Substitutions in a minibinder against chorismate mutase

The surface of chorismate mutase that this binder covers is mostly helical, with a short stretch of loop at one end. Glutamates, lysines and arginines crowd it, and a tyrosine and a leucine lie among them. All the structures and binding outcomes here come from computation, and none has been measured.

The target sequence: MTADRLRQLRREIDTIDRELIGLLNQRARVVREVGKEKKAAGTAYTDSLREKEILNRIAEENRGPFPTASLQKLFGEIFEISKHLEKKSDSD

The starting minibinder, 91 residues long: SEAEEERRRNLRERRRNREKRTDQIDELAAIQAKGPSGPGGPEAKRKLAEVERRLEAAIDAAMQPNPDLEADRREIRVISAILAEVRALLA

This is the structural model for those sequences.
Amino acid sequence: MTADRLRQLRREIDTIDRELIGLLNQRARVVREVGKEKKAAGTAYTDSLREKEILNRIAEENRGPFPTASLQKLFGEIFEISKHLEKKSDSD
Amino acid sequence: SEAEEERRRNLRERRRNREKRTDQIDELAAIQAKGPSGPGGPEAKRKLAEVERRLEAAIDAAMQPNPDLEADRREIRVISAILAEVRALLA
Repeated sequence: MTADRLRQLRREIDTIDRELIGLLNQRARVVREVGKEKKAAGTAYTDSLREKEILNRIAEENRGPFPTASLQKLFGEIFEISKHLEKKSDSD
Repeated sequence: SEAEEERRRNLRERRRNREKRTDQIDELAAIQAKGPSGPGGPEAKRKLAEVERRLEAAIDAAMQPNPDLEADRREIRVISAILAEVRALLA
């Protein structure tokens, strides 16, 4: 009984994790397209203002149970990865 | 409750202000990507640098625990006015 409930919850987490992986890669593909557009325009690719506004949005919209500071830290890592993805599109 | 209603009003106002700043950030980026040029280009570049500085400070202020929403609205209006001057210089 308890084991069956735990197994069901694990399957729900697995489904959510699969969706998260998909969304992160979808985001990554958009970021690479941004890098290609910036390269064609000859403009610098860093948009620290946009990153700061995303963190502000997290602070305003997060309802938990994920702690806001932890979620902001996670997005900070996503931003660093995104910088790499934009630069890789430059080295085509 | 009255306290809960005020909290909802403040949250809606913070979101509206953030959306306006996002529009300003998008306009700044679009002008920078085109590269302001022509007779008004040098002054437009200086004004865009001021917009960038003000936006960074405004975002930092908005991230504080109890942001001053009236000051936030005033700064949005100042930034909008500078962007209007840039558009006129580049027209």

Each mutant is made from the working design, the best binder so far, and compared with it. Substitutions are always in the binder.

1. R18Y replaces an arginine in the binder's first helix with tyrosine. The starting design has no reliable placement on the target, so we cannot say what its residues touch. Do you expect a gain, a loss or no change? The prediction is a loss. The mutant has no settled placement either, so contacts cannot explain it.

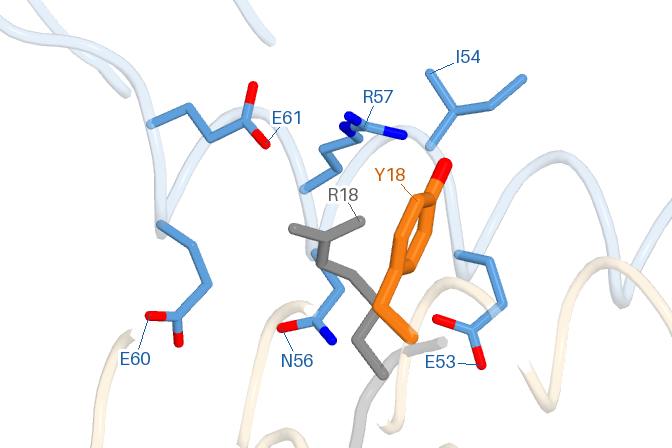
R18Y, with the old side chain gray, the new one orange, and target residues, including E53, R57 and E60, blue. These views use one predicted model apiece and draw its polar contacts as dashes; the description keeps to bonds found in a majority of the models.

2. D26N turns a first-helix aspartate, its partners unknown, into a neutral amide. Would this mutant bind better or worse than the working design? Neither: it is predicted to bind about the same. N26 makes no consistent contact with the target, and we keep the aspartate.

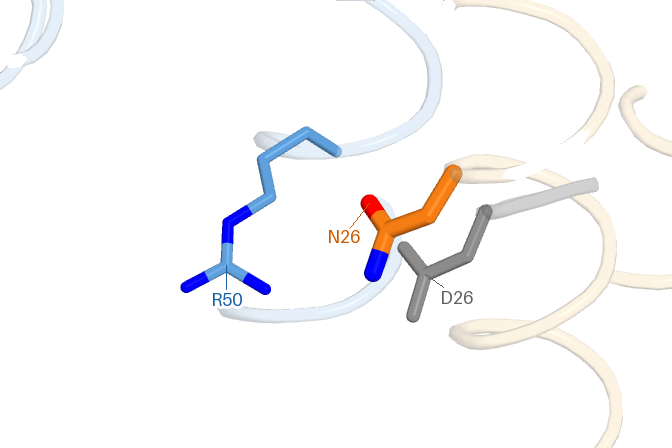
D26N beside target R50.

3. L11E puts an acid in place of a leucine early in the first helix, again with no contacts to guide us. Can you tell me whether it gains or loses affinity? Computed affinity hardly moves. The binder's placement remains uncertain, and leucine stays.

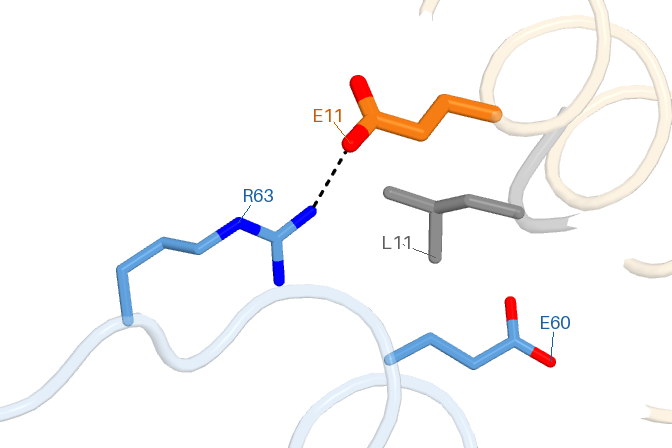
L11E with target E60 and R63.

4. I25Y exchanges a first-helix isoleucine, with no established partners, for a larger aromatic residue. Gain, loss or no change? A predicted loss. Bulk might be the trouble, but without a dependable complex that is a guess.

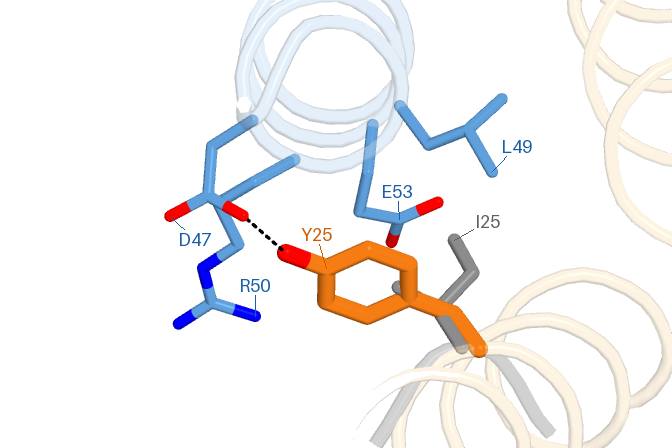
I25Y near target L49, R50 and E53.

5. R18F/D26E/L28A trades a positive charge for a ring, lengthens an acid and trims a leucine, all at first-helix positions whose contacts are undefined. Would binding be better or worse? It is predicted to be worse. No clear binding arrangement emerges, and we cannot divide the blame among the three.

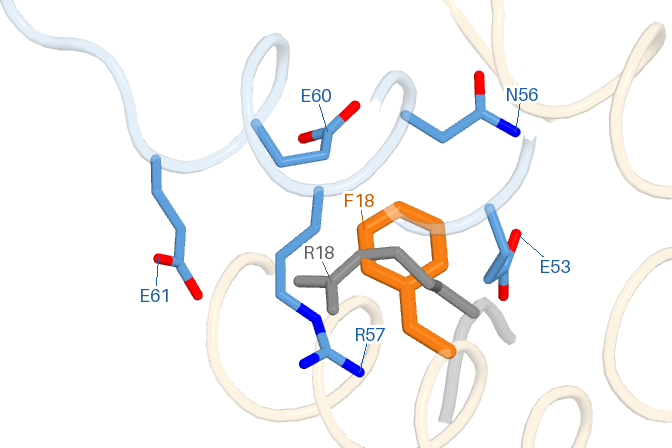
R18F with target E53, N56, R57, E60 and E61.

6. I25E gives that same isoleucine's place to a charged side chain. Who can say whether affinity rises or falls? Predicted affinity falls. There are still no trustworthy contacts to interpret, and the starting sequence remains the working design.

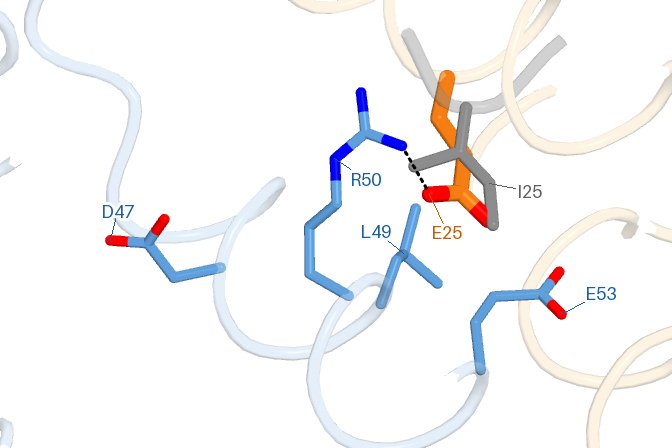
I25E near target D47, L49, R50 and E53.

7. R15I/A33N/E56S changes two first-helix residues and a glutamate in the second helix, none with known partners. Is that a gain, a loss or no change? A predicted gain, and this mutant becomes the working design. The binder now has a definite placement. Its I15 rests against target E60, its N33 hydrogen-bonds to the backbone of target E37 and K39, and its S56 both touches and hydrogen-bonds to target Y45. These widely spaced contacts may fix the binder's orientation, although no single substitution can claim the credit.

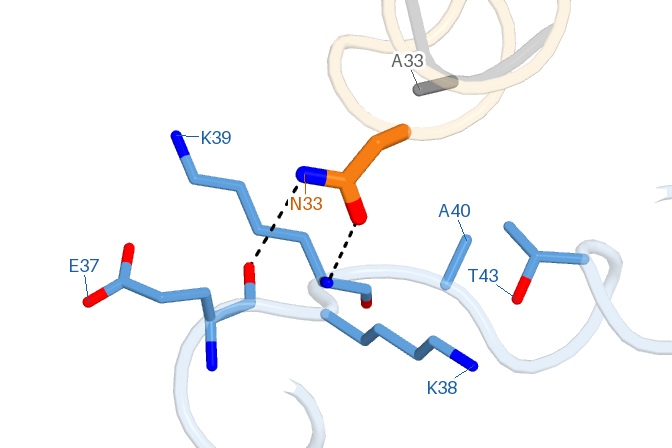
A33N with target E37, K38, K39 and T43.

8. E52Y alters a second-helix glutamate that lies against target Y45. Would a tyrosine here bind better or worse? Far worse, by prediction, and the binder no longer has a reliable placement. Aromatic rings can stack, but perhaps this spot lacks room for a second one and suits a flexible polar chain.

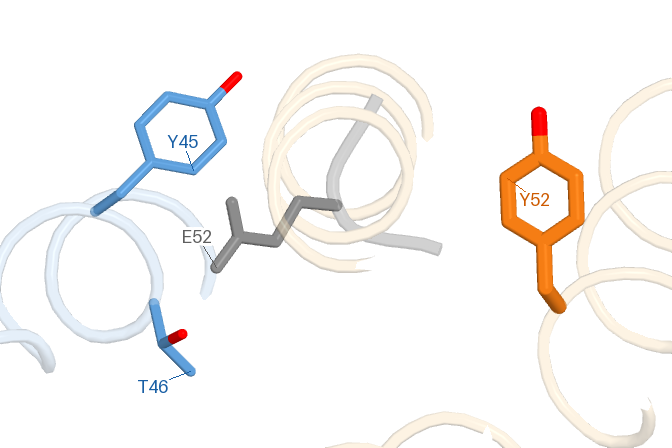
E52Y, overlaid on the earlier design's placement, with target Y45 and T46.

9. R14Y replaces a first-helix arginine that only grazes target E60. Can you tell me whether affinity is gained or lost? A great deal of predicted affinity is lost, and the complex becomes uncertain. Charges attract at a distance, so the arginine may help near this acidic patch even with little direct contact.

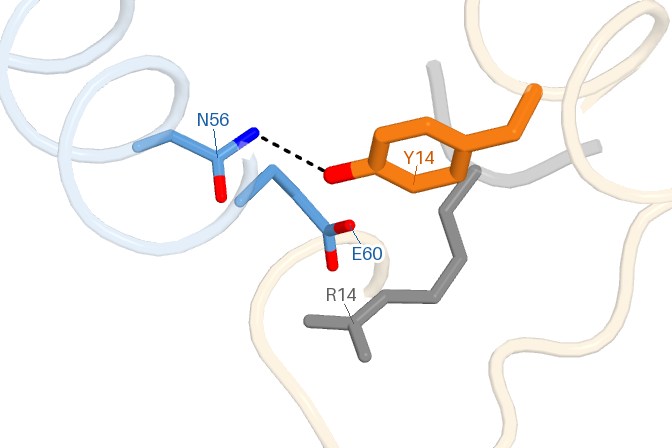
R14Y with target N56 and E60.

10. I25L moves a branch in the side chain that sits against target L49 and R50. Gain, loss or no change? A computed gain, which we carry forward. Leucine keeps both partners. Elsewhere, binder E52 gains a hydrogen bond to target T46 and binder S56 meets target L49, while binder A29 and L55 lose touch with T46 and L49, respectively. Since tyrosine and glutamate both hurt the starting design, this site probably suits a medium-sized aliphatic residue, with leucine's shape letting the helices settle better.

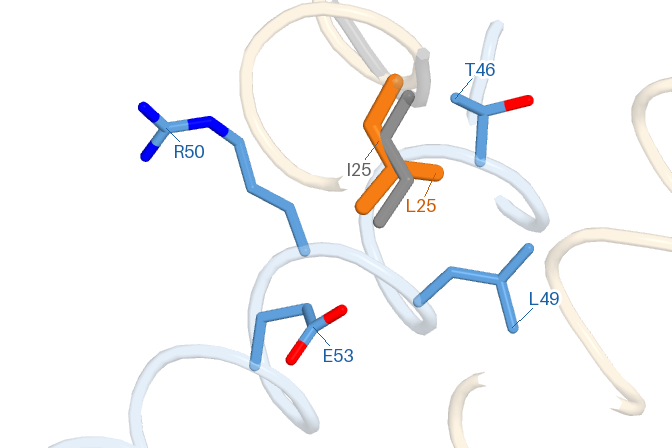
I25L among target T46, L49, R50 and E53.

11. R21N shortens and neutralizes a first-helix arginine that leans on target E53 and forms a salt bridge with it. Would the mutant bind better or worse? Its modelled binding is far worse, with no dependable placement. Asparagine likely lacks both the reach and the charge to hold that glutamate.

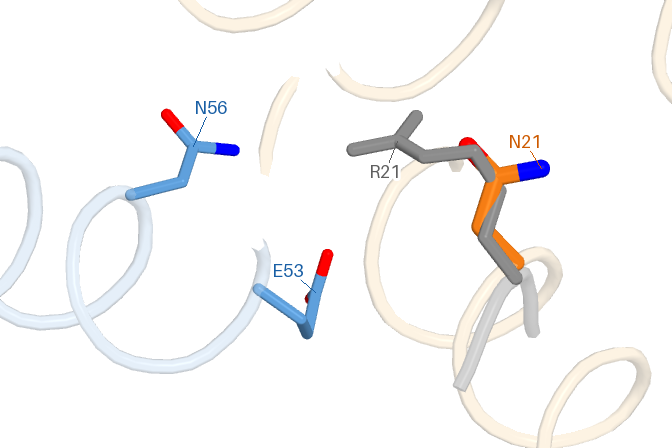
R21N with target E53 and N56.

12. D26E adds a methylene to the aspartate that now forms a salt bridge with target R50. Which way would you say affinity goes? The prediction has it going down. The salt bridge survives, so the contacts do not explain the loss, though a longer chain may cost more to hold still.

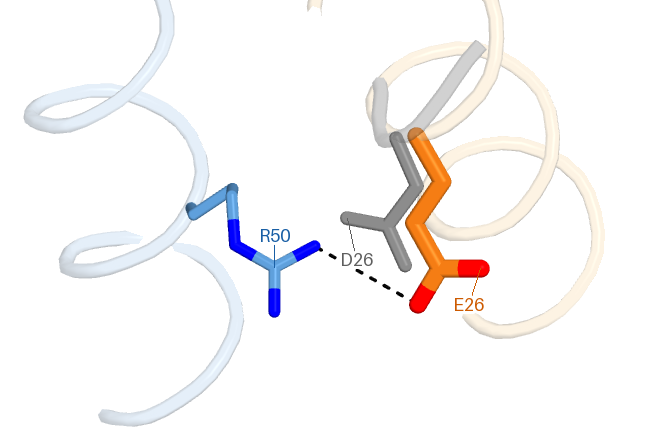
D26E beside target R50.

13. R18E reverses a charge. The binder's arginine lies against target E53, N56, R57 and E60, forming salt bridges with E60 and E61 but sitting close to the like charge of R57. Gain, loss or no change? A large predicted loss, leaving the binder without a clear position. Repulsion from the target's glutamates probably outweighs any attraction to R57. The earlier tyrosine and phenylalanine mutants also removed this positive charge and fared worse, although phenylalanine came with other substitutions.

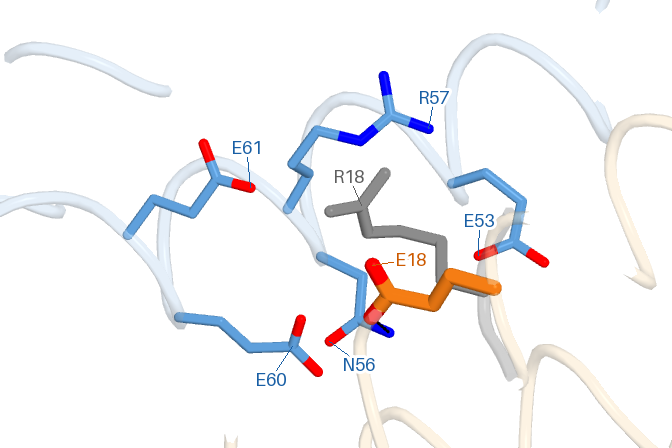
R18E among target E53, N56, R57, E60 and E61.

14. T22I replaces a first-helix threonine that just brushes target R50 and E53. Better binding or worse? Better, in the prediction, and I22 joins the working design. It packs against target E53. Binder R14 gains a salt bridge to target E60, and binder I15 shifts from target E60 to E61. Binder R18 adds a salt bridge to target E53, stops packing against E60 and escapes the close charge of R57. The larger nonpolar side chain may fill a gap and help nearby charges pair up.

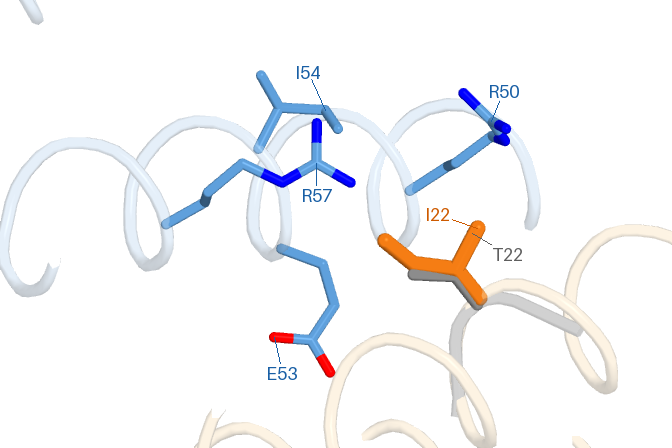
T22I with target R50, E53, I54 and R57.

15. R14L/I59L/M63I alters both helices. Binder R14 forms its salt bridge with target E60, while in the second helix I59 contacts target L49, K52 and E53, and M63 contacts target N56 and E60. Can anyone tell me whether this mutant gains or loses affinity? It is predicted to lose heavily, and its placement becomes unreliable. Losing the charge at position 14 would fit the R14Y result, but either reshaped hydrophobic residue could contribute.

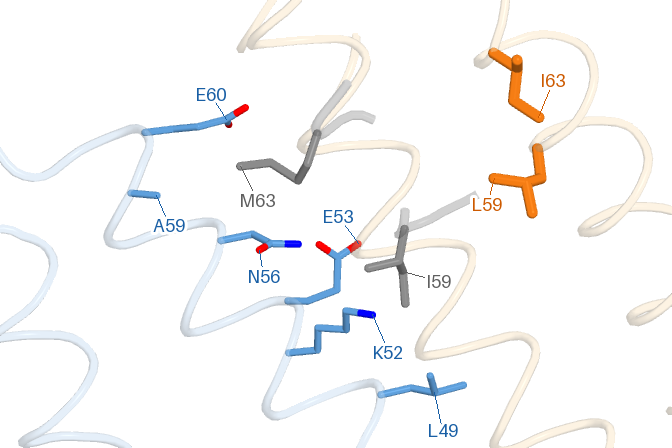
I59L and M63I, overlaid on the earlier design's placement, with target residues including L49, K52, N56 and E60.

16. N33Q lengthens the amide side chain that hydrogen-bonds to the backbone of target E37 and K39. Gain, loss or no change? A computed loss. Glutamine keeps the bond to E37 and lies against target K38 and K39, but the bond to K39 is gone. The shorter asparagine seems better spaced to reach both backbone sites.

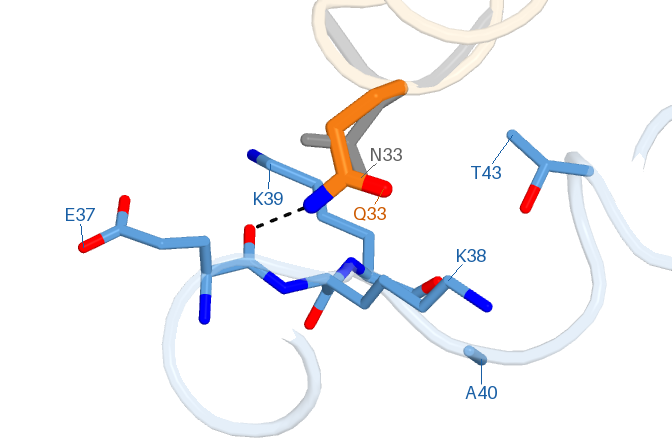
N33Q with target E37, K38 and K39.

17. S56D puts an acid in place of the serine that hydrogen-bonds to target Y45 and touches target L49. Would it bind better or worse than the working design? The prediction is far worse. Aspartate keeps both contacts, while binder M63 loses touch with target E60, which hardly accounts for so large a drop. Partly burying a charge beside tyrosine and leucine may be costly, an idea consistent with the starting design's glutamate here.

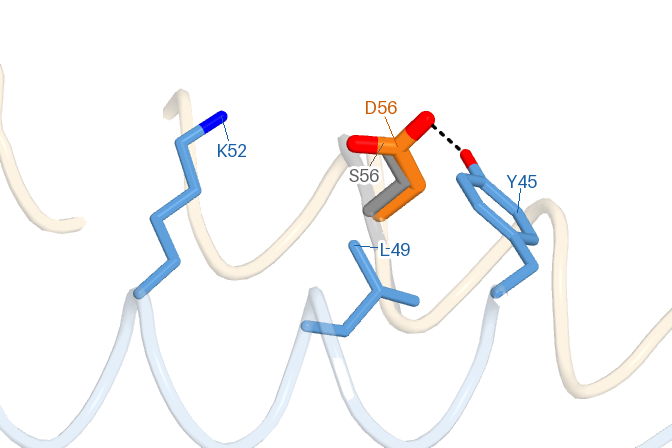
S56D with target Y45, L49 and K52.

The best design overall is mutant 14, which carries R15I/T22I/I25L/A33N/E56S. It is predicted to bind far better than the start, and its interface is modelled with confidence.

Its sequence: SEAEEERRRNLRERIRNREKRIDQLDELAAIQNKGPSGPGGPEAKRKLAEVERRLSAAIDAAMQPNPDLEADRREIRVISAILAEVRALLA

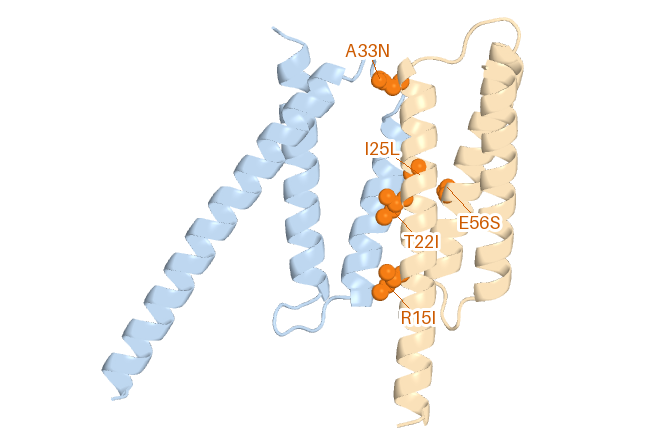
The whole final complex, with the target pale blue, the binder pale orange and the side chains that differ from the start as orange spheres.

So what does this target want from a binder? The predictions favor arginines at binder positions 14, 18 and 21, facing target E53 and E60. Beside them they favor aliphatic packing, with isoleucine at 22 against target E53 and leucine at 25 against target T46, L49 and R50. They also favor short polar side chains: aspartate at 26 for target R50, asparagine at 33 for the backbone of target E37 and K39, and serine at 56 for target Y45. Glutamate at 52 serves target Y45 and T46. Binder I15, I59 and M63 add packing, and binder D60 pairs with target K52, though none of these is tested alone.

The predictions argue against removing those arginines' charges, placing tyrosine at 25 or 52, putting an acid at 25 or 56, and lengthening the side chains at 26 or 33 by even one carbon.